How does a small protein hold on to a surface that mixes hydroxyl groups, charges and nonpolar rings? The target, a leucine-rich repeat domain-containing protein from Bacteroidota, presents strands lined with polar and aromatic side chains beside a proline-rich tail. Polar groups that lose their water need new partners, while prolines offer mostly hydrocarbon.

The target sequence: MKIISTFFLLITTICSAQSIKFENPEFEKLVLTKYPEIDANKNNRIEQNETESLEKLSLMETNLTNANDVKYFKNLTYLSLTINNIEEFIIKDFLKLEKLYIARNKLKKLEISNLPLLNEFACGLNQLKTVKIKNCPNIVSLNIMDNQIKRIDLSQFKKLKYLTIDNNKLENLDLSNNLDLIQITIDDNNIKTIDITKNQNLKMNILYIDDDVKIIGTPEQLSRYKPATKVGPPPPSK

The starting minibinder, 79 residues long: MEKEYRLKIKYIAAGTDNIMGYWDAQFDTKEEAEEFLKEVLDAFKENNKDFLTEEEIKEELKGFKVTLYKNGKKVPVSK

Backbone model:
């Protein structure tokens, strides 16, 4: 007589792809429109595992006002929110992010922290009085043009090569920790004196510095200085 | 008082979403606006001739997006 052991209790842990509840439904709609391949099951929703598969996200010029849902896309190497209407943005612990562009928004608050691979960061053309940058030591190119910044600490950026911070309210700028600088654009601030003595890699013919700013440097640096024409834009990062 | 022509120039560095220049200026004539545009492009070439190759400059010039308005309405502009 066979004992029928019934058991297979099939614990199907149904690995259901769970939809993320986006704070901003317009954000989800924009991502689905631009990256339809993220929606593998074609249900017009973004699932939790799908946000982790996206390595590049650009929502440039999409009239976006709230981008807080970026927090779900932790594997991004590239993020652009350039030319939108965002007033506040905070990004933290994006360990793979290499490029962050959020220029030409309405930002009054911008905080970035723990972006160890970030090498290019641009937040120009905003309304920032400060920008909080914590533990982002590998930034090579920094563009904060056309804000209202009065002070900035550049001491963490030991690899900084390109600095664009024109059209702010800076009264001074300490470049003594940025030994790899190749190019600076610092015109249209309130700076009276800039000391570039320690910045021996500067290409002295591509610097944007107001004519009334006193430049302190070695005699050799100053002998090579050729002011750039202010009408033209600064050079791109190389 | 708003002038008849408004010229917007946006420079985005090649291969990126990095805005490296932005101009929003007003002019009485189309010719003045086009002369200003030429000044911006010529200054870019001259300032960078010893930093960028001629081919790199040519590629970067594609990133200059230009819009001209006459009384708020888009009109053609020569680059």
């Amino acid at each position: 007589m066979k004992i029928i052991s019934t058991f297979f209790l099939l614990i199907t842990t149904i690995c259901s792809a769970q939809s993320i509840k986006f704070e901003n439904p317009e954000f989800e709609k924009l991502v689905l429109t631009k990256y339809p391949e993220i929606d593998a099951n074609k249900n017009n929703r973004i699932e939790q595992n799908e946000t982790e598969s996206l390595e590049k996200l650009s929502l440039m010029e999409t009239n976006l006002t709230n981008a807080n849902d970026v927090k779900y896309f932790k594997n991004l190497t590239y993020l652009s929110l350039t030319i939108n209407n965002i007033e506040e943005f905070i990004i933290k612990d994006f360990l793979k992010l290499e490029k962050l562009y959020i220029a030409r928004n309405k930002l009054k608050k911008l905080e970035i922290s723990n972006l160890p691979l970030l090498n290019e960061f641009a937040c120009g053309l905003n309304q920032l009085k400060t920008v909080k940058i914590k533990n982002c030591p590998n930034i090579v190119s920094l563009n904060i043009m056309d804000n209202q910044i009065k002070r900035i600490d550049l001491s963490q950026f030991k690899k900084l090569k390109y600095l664009t911070i024109d059209n702010n309210k800076l009264e001074n700028l300490d470049l003594s920790n940025n030994l790899d600088l190749i190019q600076i654009t610092i015109d249209d601030n309130n700076i009276k004196t800039i000391d570039i003595t320690k910045n021996q890699n500067l290409k002295m013919n591509i610097l944007y510095i107001d004519d009334d700013v006193k430049i302190i440097g070695t005699p050799e640096q100053l002998s090579r200085y050729k002011p750039a024409t202010k009408v033209g834009p600064p050079p791109p990062s190389k | 008082m708003e002038k008849e022509y408004r010229l917007k120039i946006k420079y985005i560095a090649a291969g990126t979403d990095n805005i490296m220049g932005y101009w929003d200026a007003q002019f009485d004539t189309k010719e003045e606006a086009e002369e200003f545009l030429k000044e911006v492009l010529d200054a870019f070439k001259e300032n960078n001739k010893d930093f960028l190759t001629e081919e790199e400059i040519k590629e970067e010039l594609k990133g200059f997006k230009v819009t001209l308005y006459k009384n708020g309405k888009k009109v053609p502009v020569s680059k």

All structures here are computed, and each outcome is inferred from a model's assessment of the interface rather than measured. Every mutant is compared with the parent sequence, the best design up to that point.

## E4P, A25K and E39K

What happens when the binder takes E4P in a loop, A25K in strand 2 and E39K in helix 1? Predicted binding is improved. Positions 4 and 25 have no steady contact with the target before or after, and position 39 only grazes target V231. Elsewhere, binder I19 gains contact with target R104. These contacts do not single out a cause, and all three substitutions enter the parent sequence.

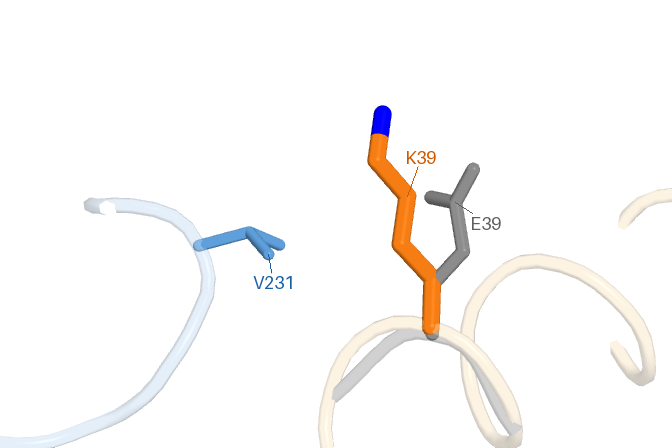
E39K beside target V231, with the old side chain gray, the new one orange and the target blue. The close-ups each come from a single predicted structure, whose polar contacts are dashed; only those that persist from model to model count as bonds in the text.

## K10Q

Does strand 1 do better with a neutral amide in place of lysine? K10Q is predicted to improve binding. The lysine lies against target I83, but its positive charge is close to that of target R104. Glutamine instead forms a hydrogen bond with that arginine. Relief of the repulsion probably helps, even though binder Y22 loses its own hydrogen bond to R104. Q10 is carried forward.

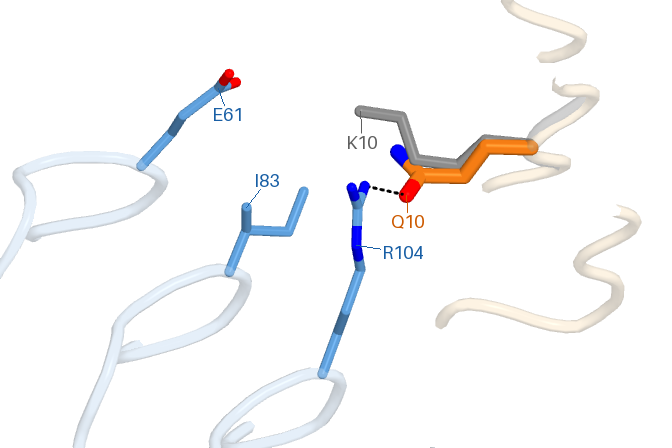
K10Q with target E61, I83 and R104.

## Y11V, D17W and N47V

How does the binder respond to Y11V in strand 1, D17W in the following loop and N47V in helix 1? Predicted binding is greatly reduced. In the parent sequence, Y11 rests on target P233, D17 hydrogen-bonds to target Y78 and S80, and N47 to target Y208 and the T229 backbone. The mutant cannot be placed reliably, so its contacts are unknown. Losing those polar groups is a plausible cause, and the parent sequence stays.

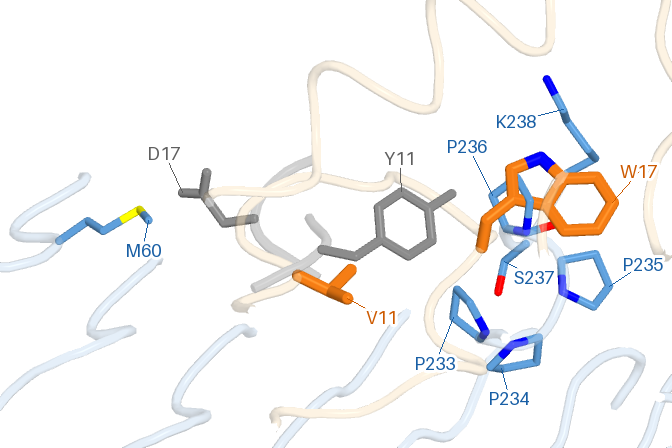
D17W and Y11V laid onto the parent sequence's pose, with target M60 and P233 through K238.

## Y11K, D17E and F36L

What about Y11K and D17E, together with F36L in helix 1? Predicted binding is essentially unchanged, and none is kept. Lysine still meets target P233, and position 36 remains at the fringe of target V231. Glutamate preserves the hydrogen bonds to target Y78 and S80 and adds bonds to S58 and, through backbone, T82. The main interactions survive, which may explain the tolerance.

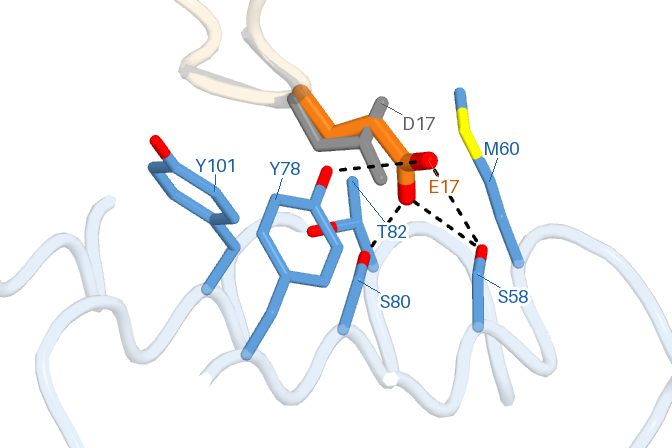
D17E among target S58, M60, Y78, S80, T82 and Y101.

## Q10K, M20I and K39E

What if Q10K and K39E restore two starting residues while M20I alters strand 2? The combination is predicted to impair binding and is dropped. K10 gains a salt bridge to target E61 but gives up the hydrogen bond to target R104. I20 reaches target P236, while E39 draws back from target V231. Binder N18 also loses its bond to target N143, and I19 its contact with target A103. The result fits the earlier preference for glutamine, though the other substitutions may contribute.

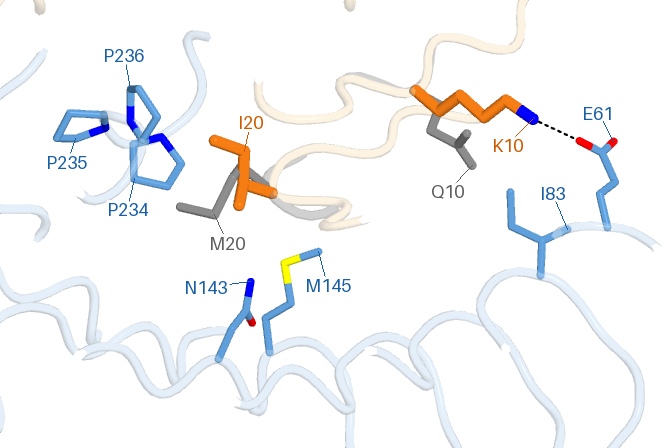
M20I and Q10K with target E61, I83, N143, M145 and P234 through P236.

## E60D

Does shortening an acid in helix 2 matter? E60D leaves predicted binding about the same and is not retained. Glutamate lies against target P236, whereas aspartate scarcely reaches it, suggesting that this contact contributes little.

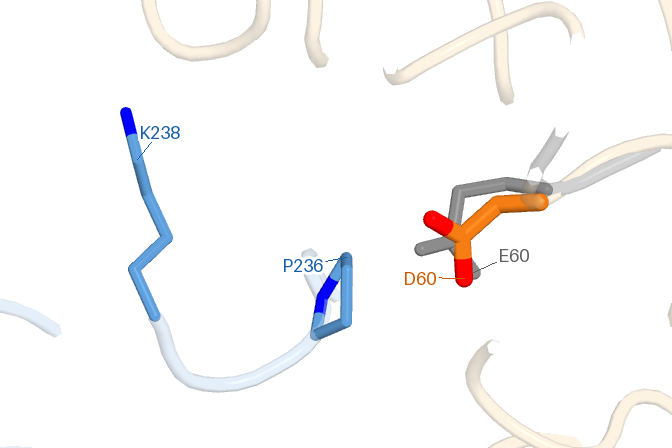
E60D near target P236 and K238.

## Q10E, D50E and L52E

What comes of three glutamates, Q10E, D50E in helix 1 and L52E in the next loop? Predicted binding is reduced, so the parent sequence stands. E10 forms a salt bridge with target R104, E50 a hydrogen bond with target N205, and E52 a salt bridge with target K238. However, leucine's contact with target P236 is gone. The new pairs may not repay that loss and the cost of stripping water from charged groups.

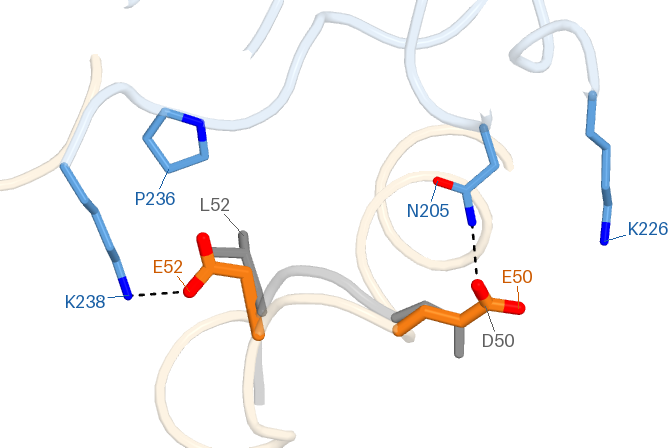
L52E and D50E with target N205, K226, P236 and K238.

## G21S, F51Y and K65M

How do G21S in strand 2, F51Y in helix 1 and K65M in strand 3 fare together? They make little difference to predicted binding and are left behind. Serine settles against target P233. Tyrosine keeps the ring's contacts with target I206 and P235 while exchanging K203 for K238, and methionine has no steady partner. Binder D17 loses contact with target M60, so gains and losses may cancel.

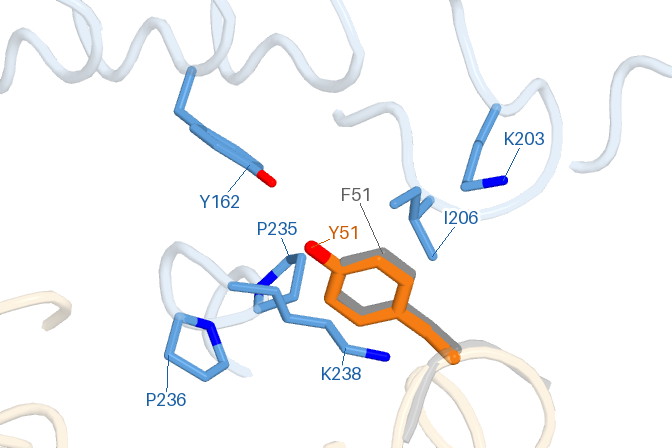
F51Y with target Y162, K203, I206, P235, P236 and K238.

## Q10D, F44W and L52F

What follows when Q10D accompanies two larger side chains, F44W in helix 1 and L52F? This mutant is predicted to impair binding and is set aside. Aspartate pairs with target R104, tryptophan stays on target P233, and F52 touches target P235 as well as P236. The contacts alone do not explain the decline. An acid at position 10 has now appeared in two mutants with reduced predicted binding, each time with other substitutions.

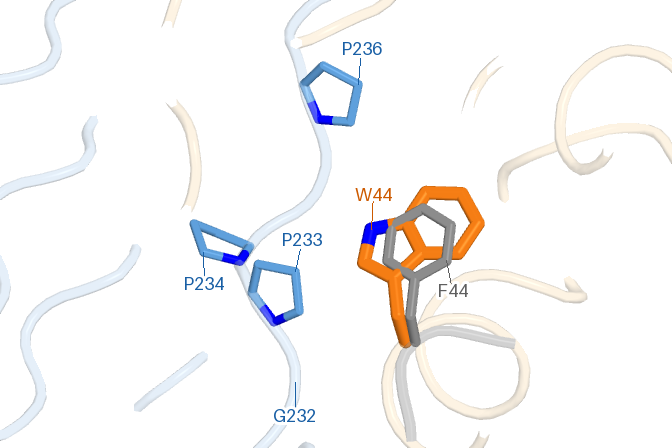
F44W beside target G232, P233, P234 and P236.

## N18V, V40T and F51L

What is the effect of N18V in the loop after strand 1, with V40T and F51L in helix 1? Predicted binding is sharply reduced, and nothing is carried forward. V18 still touches target Y101 but cannot make asparagine's hydrogen bonds to target E120 and N143. T40 loses the contact with target V231, and L51 keeps target I206 but not K203 or P235. Polar and nonpolar contacts suffer together, so no single substitution can be blamed.

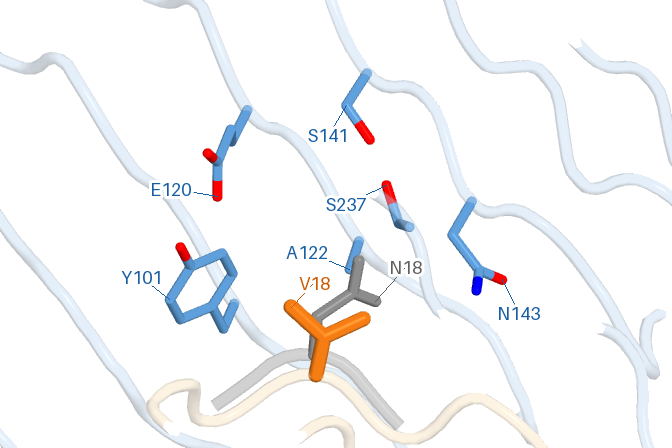
N18V with target Y101, E120, A122, S141 and N143.

## D17E

What does D17E do by itself? Predicted binding is about unchanged, and aspartate remains. The longer acid keeps the hydrogen bonds to target Y78 and S80 and adds one to S58, while binder K39 loses contact with target V231. These hydroxyls seem to accept a carboxylate at either length.

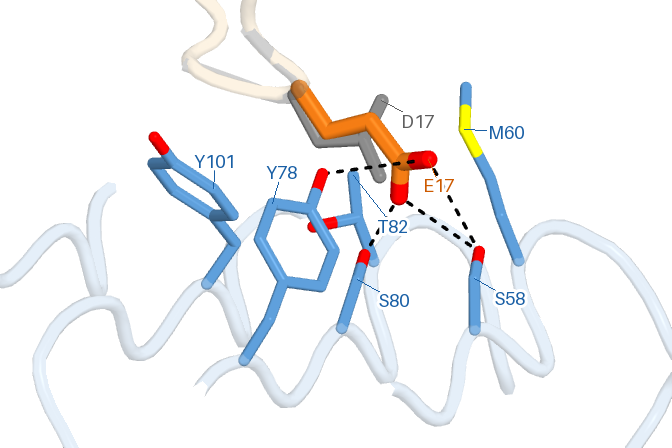
D17E with target S58, M60, Y78, S80 and Y101.

## D17L

Can leucine, branched like aspartate but nonpolar, fill the same place? D17L is predicted to impair binding severely and is discarded. Leucine still lies against target M60 and Y101, but the hydrogen bonds to target Y78 and S80 vanish. Since glutamate is tolerated, the carboxylate appears to be what counts, and leucine probably covers hydroxyls without giving them a partner.

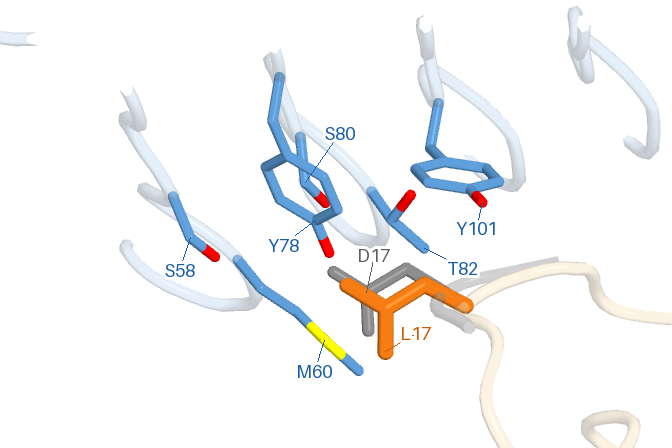
D17L with target S58, M60, Y78, S80 and Y101.

## F51W

What does a larger ring do at position 51? With F51W, predicted binding holds about level, so phenylalanine stays. Tryptophan retains target K203 and I206, loses P235, reaches Y162, I182 and K238, and hydrogen-bonds to the P236 backbone. Its wider reach brings no clear benefit, perhaps because phenylalanine already covers the useful surface.

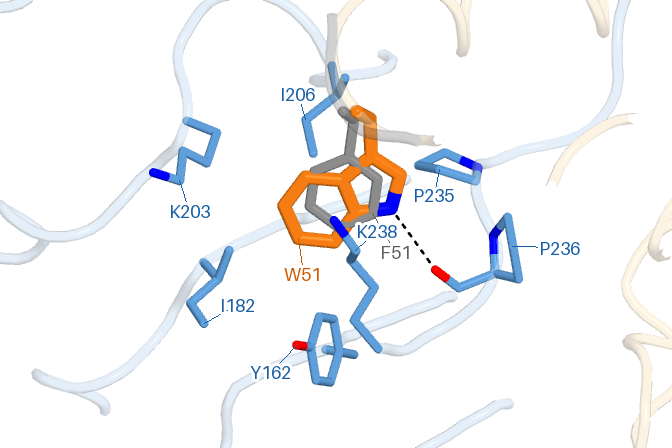
F51W among target Y162, I182, K203, I206, P235, P236 and K238.

## N18F

Can an aromatic ring stand in for the loop's asparagine? N18F reduces predicted binding and is not adopted. Phenylalanine touches target Y101, E120, A122 and N143 but cannot supply the amide's hydrogen bonds to E120 and N143. Binder Y22 also loses contact with target R104. As the mutant containing V18 hinted, this spot seems to need a polar partner.

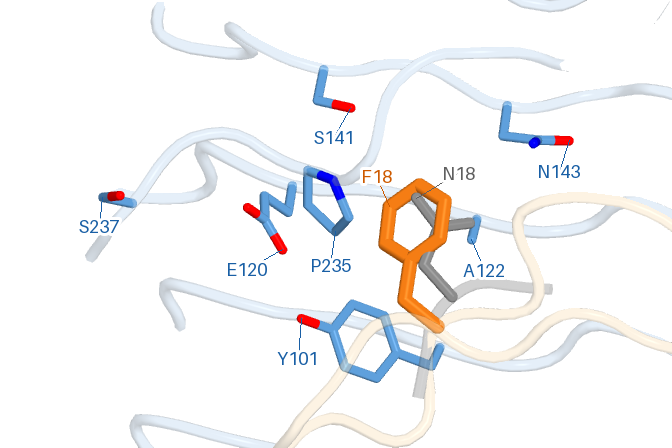
N18F with target Y101, E120, A122, S141 and N143.

## A43S

Does adding a hydroxyl in helix 1 change anything? A43S leaves predicted binding essentially unchanged, and alanine is kept. Alanine rests against target T229, while serine only brushes T229, V231 and G232, so this small contact appears dispensable.

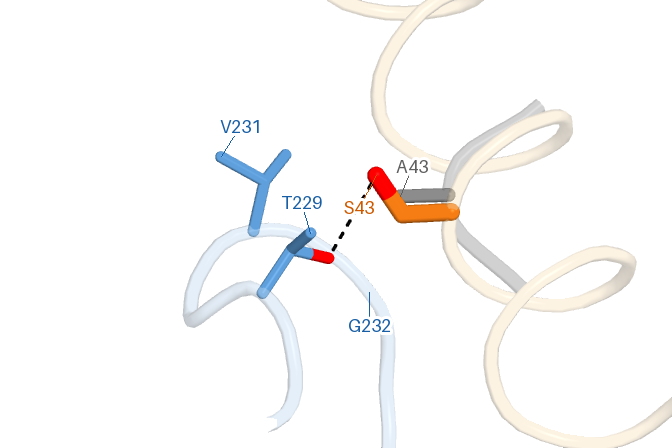
A43S near target T229, V231 and G232.

## What the target asks of a binder

The best design carries E4P, K10Q, A25K and E39K. Its interface is confidently modelled, and its predicted binding is greatly improved over the start.

Its sequence: MEKPYRLKIQYIAAGTDNIMGYWDKQFDTKEEAEEFLKKVLDAFKENNKDFLTEEEIKEELKGFKVTLYKNGKKVPVSK

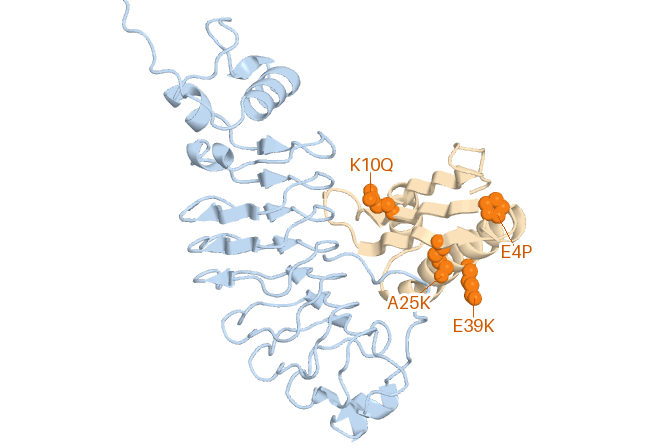
The final complex, with the target pale blue, the binder pale orange and the side chains that differ from the start as orange spheres.

Against the target's strands, the predictions favor a binder loop with matched polar groups: an acid at position 17 for target Y78 and S80, and asparagine at 18 for target E120 and N143. At position 10, facing target R104, they prefer neutral glutamine to lysine.

Along the target's tail, the modelled interface is largely nonpolar. Binder Y11, W23, F44 and F64 gather around target P233, V40 meets target V231, and L52 meets target P236, although their separate contributions are untested. Position 51, by target I206, accepts phenylalanine, tyrosine or tryptophan.

The predictions argue most directly against nonpolar replacements at 17 and 18 and against lysine at 10. More tentatively, they discourage acids at 10 and 52, and they show no reward for simply enlarging the rings that face the tail.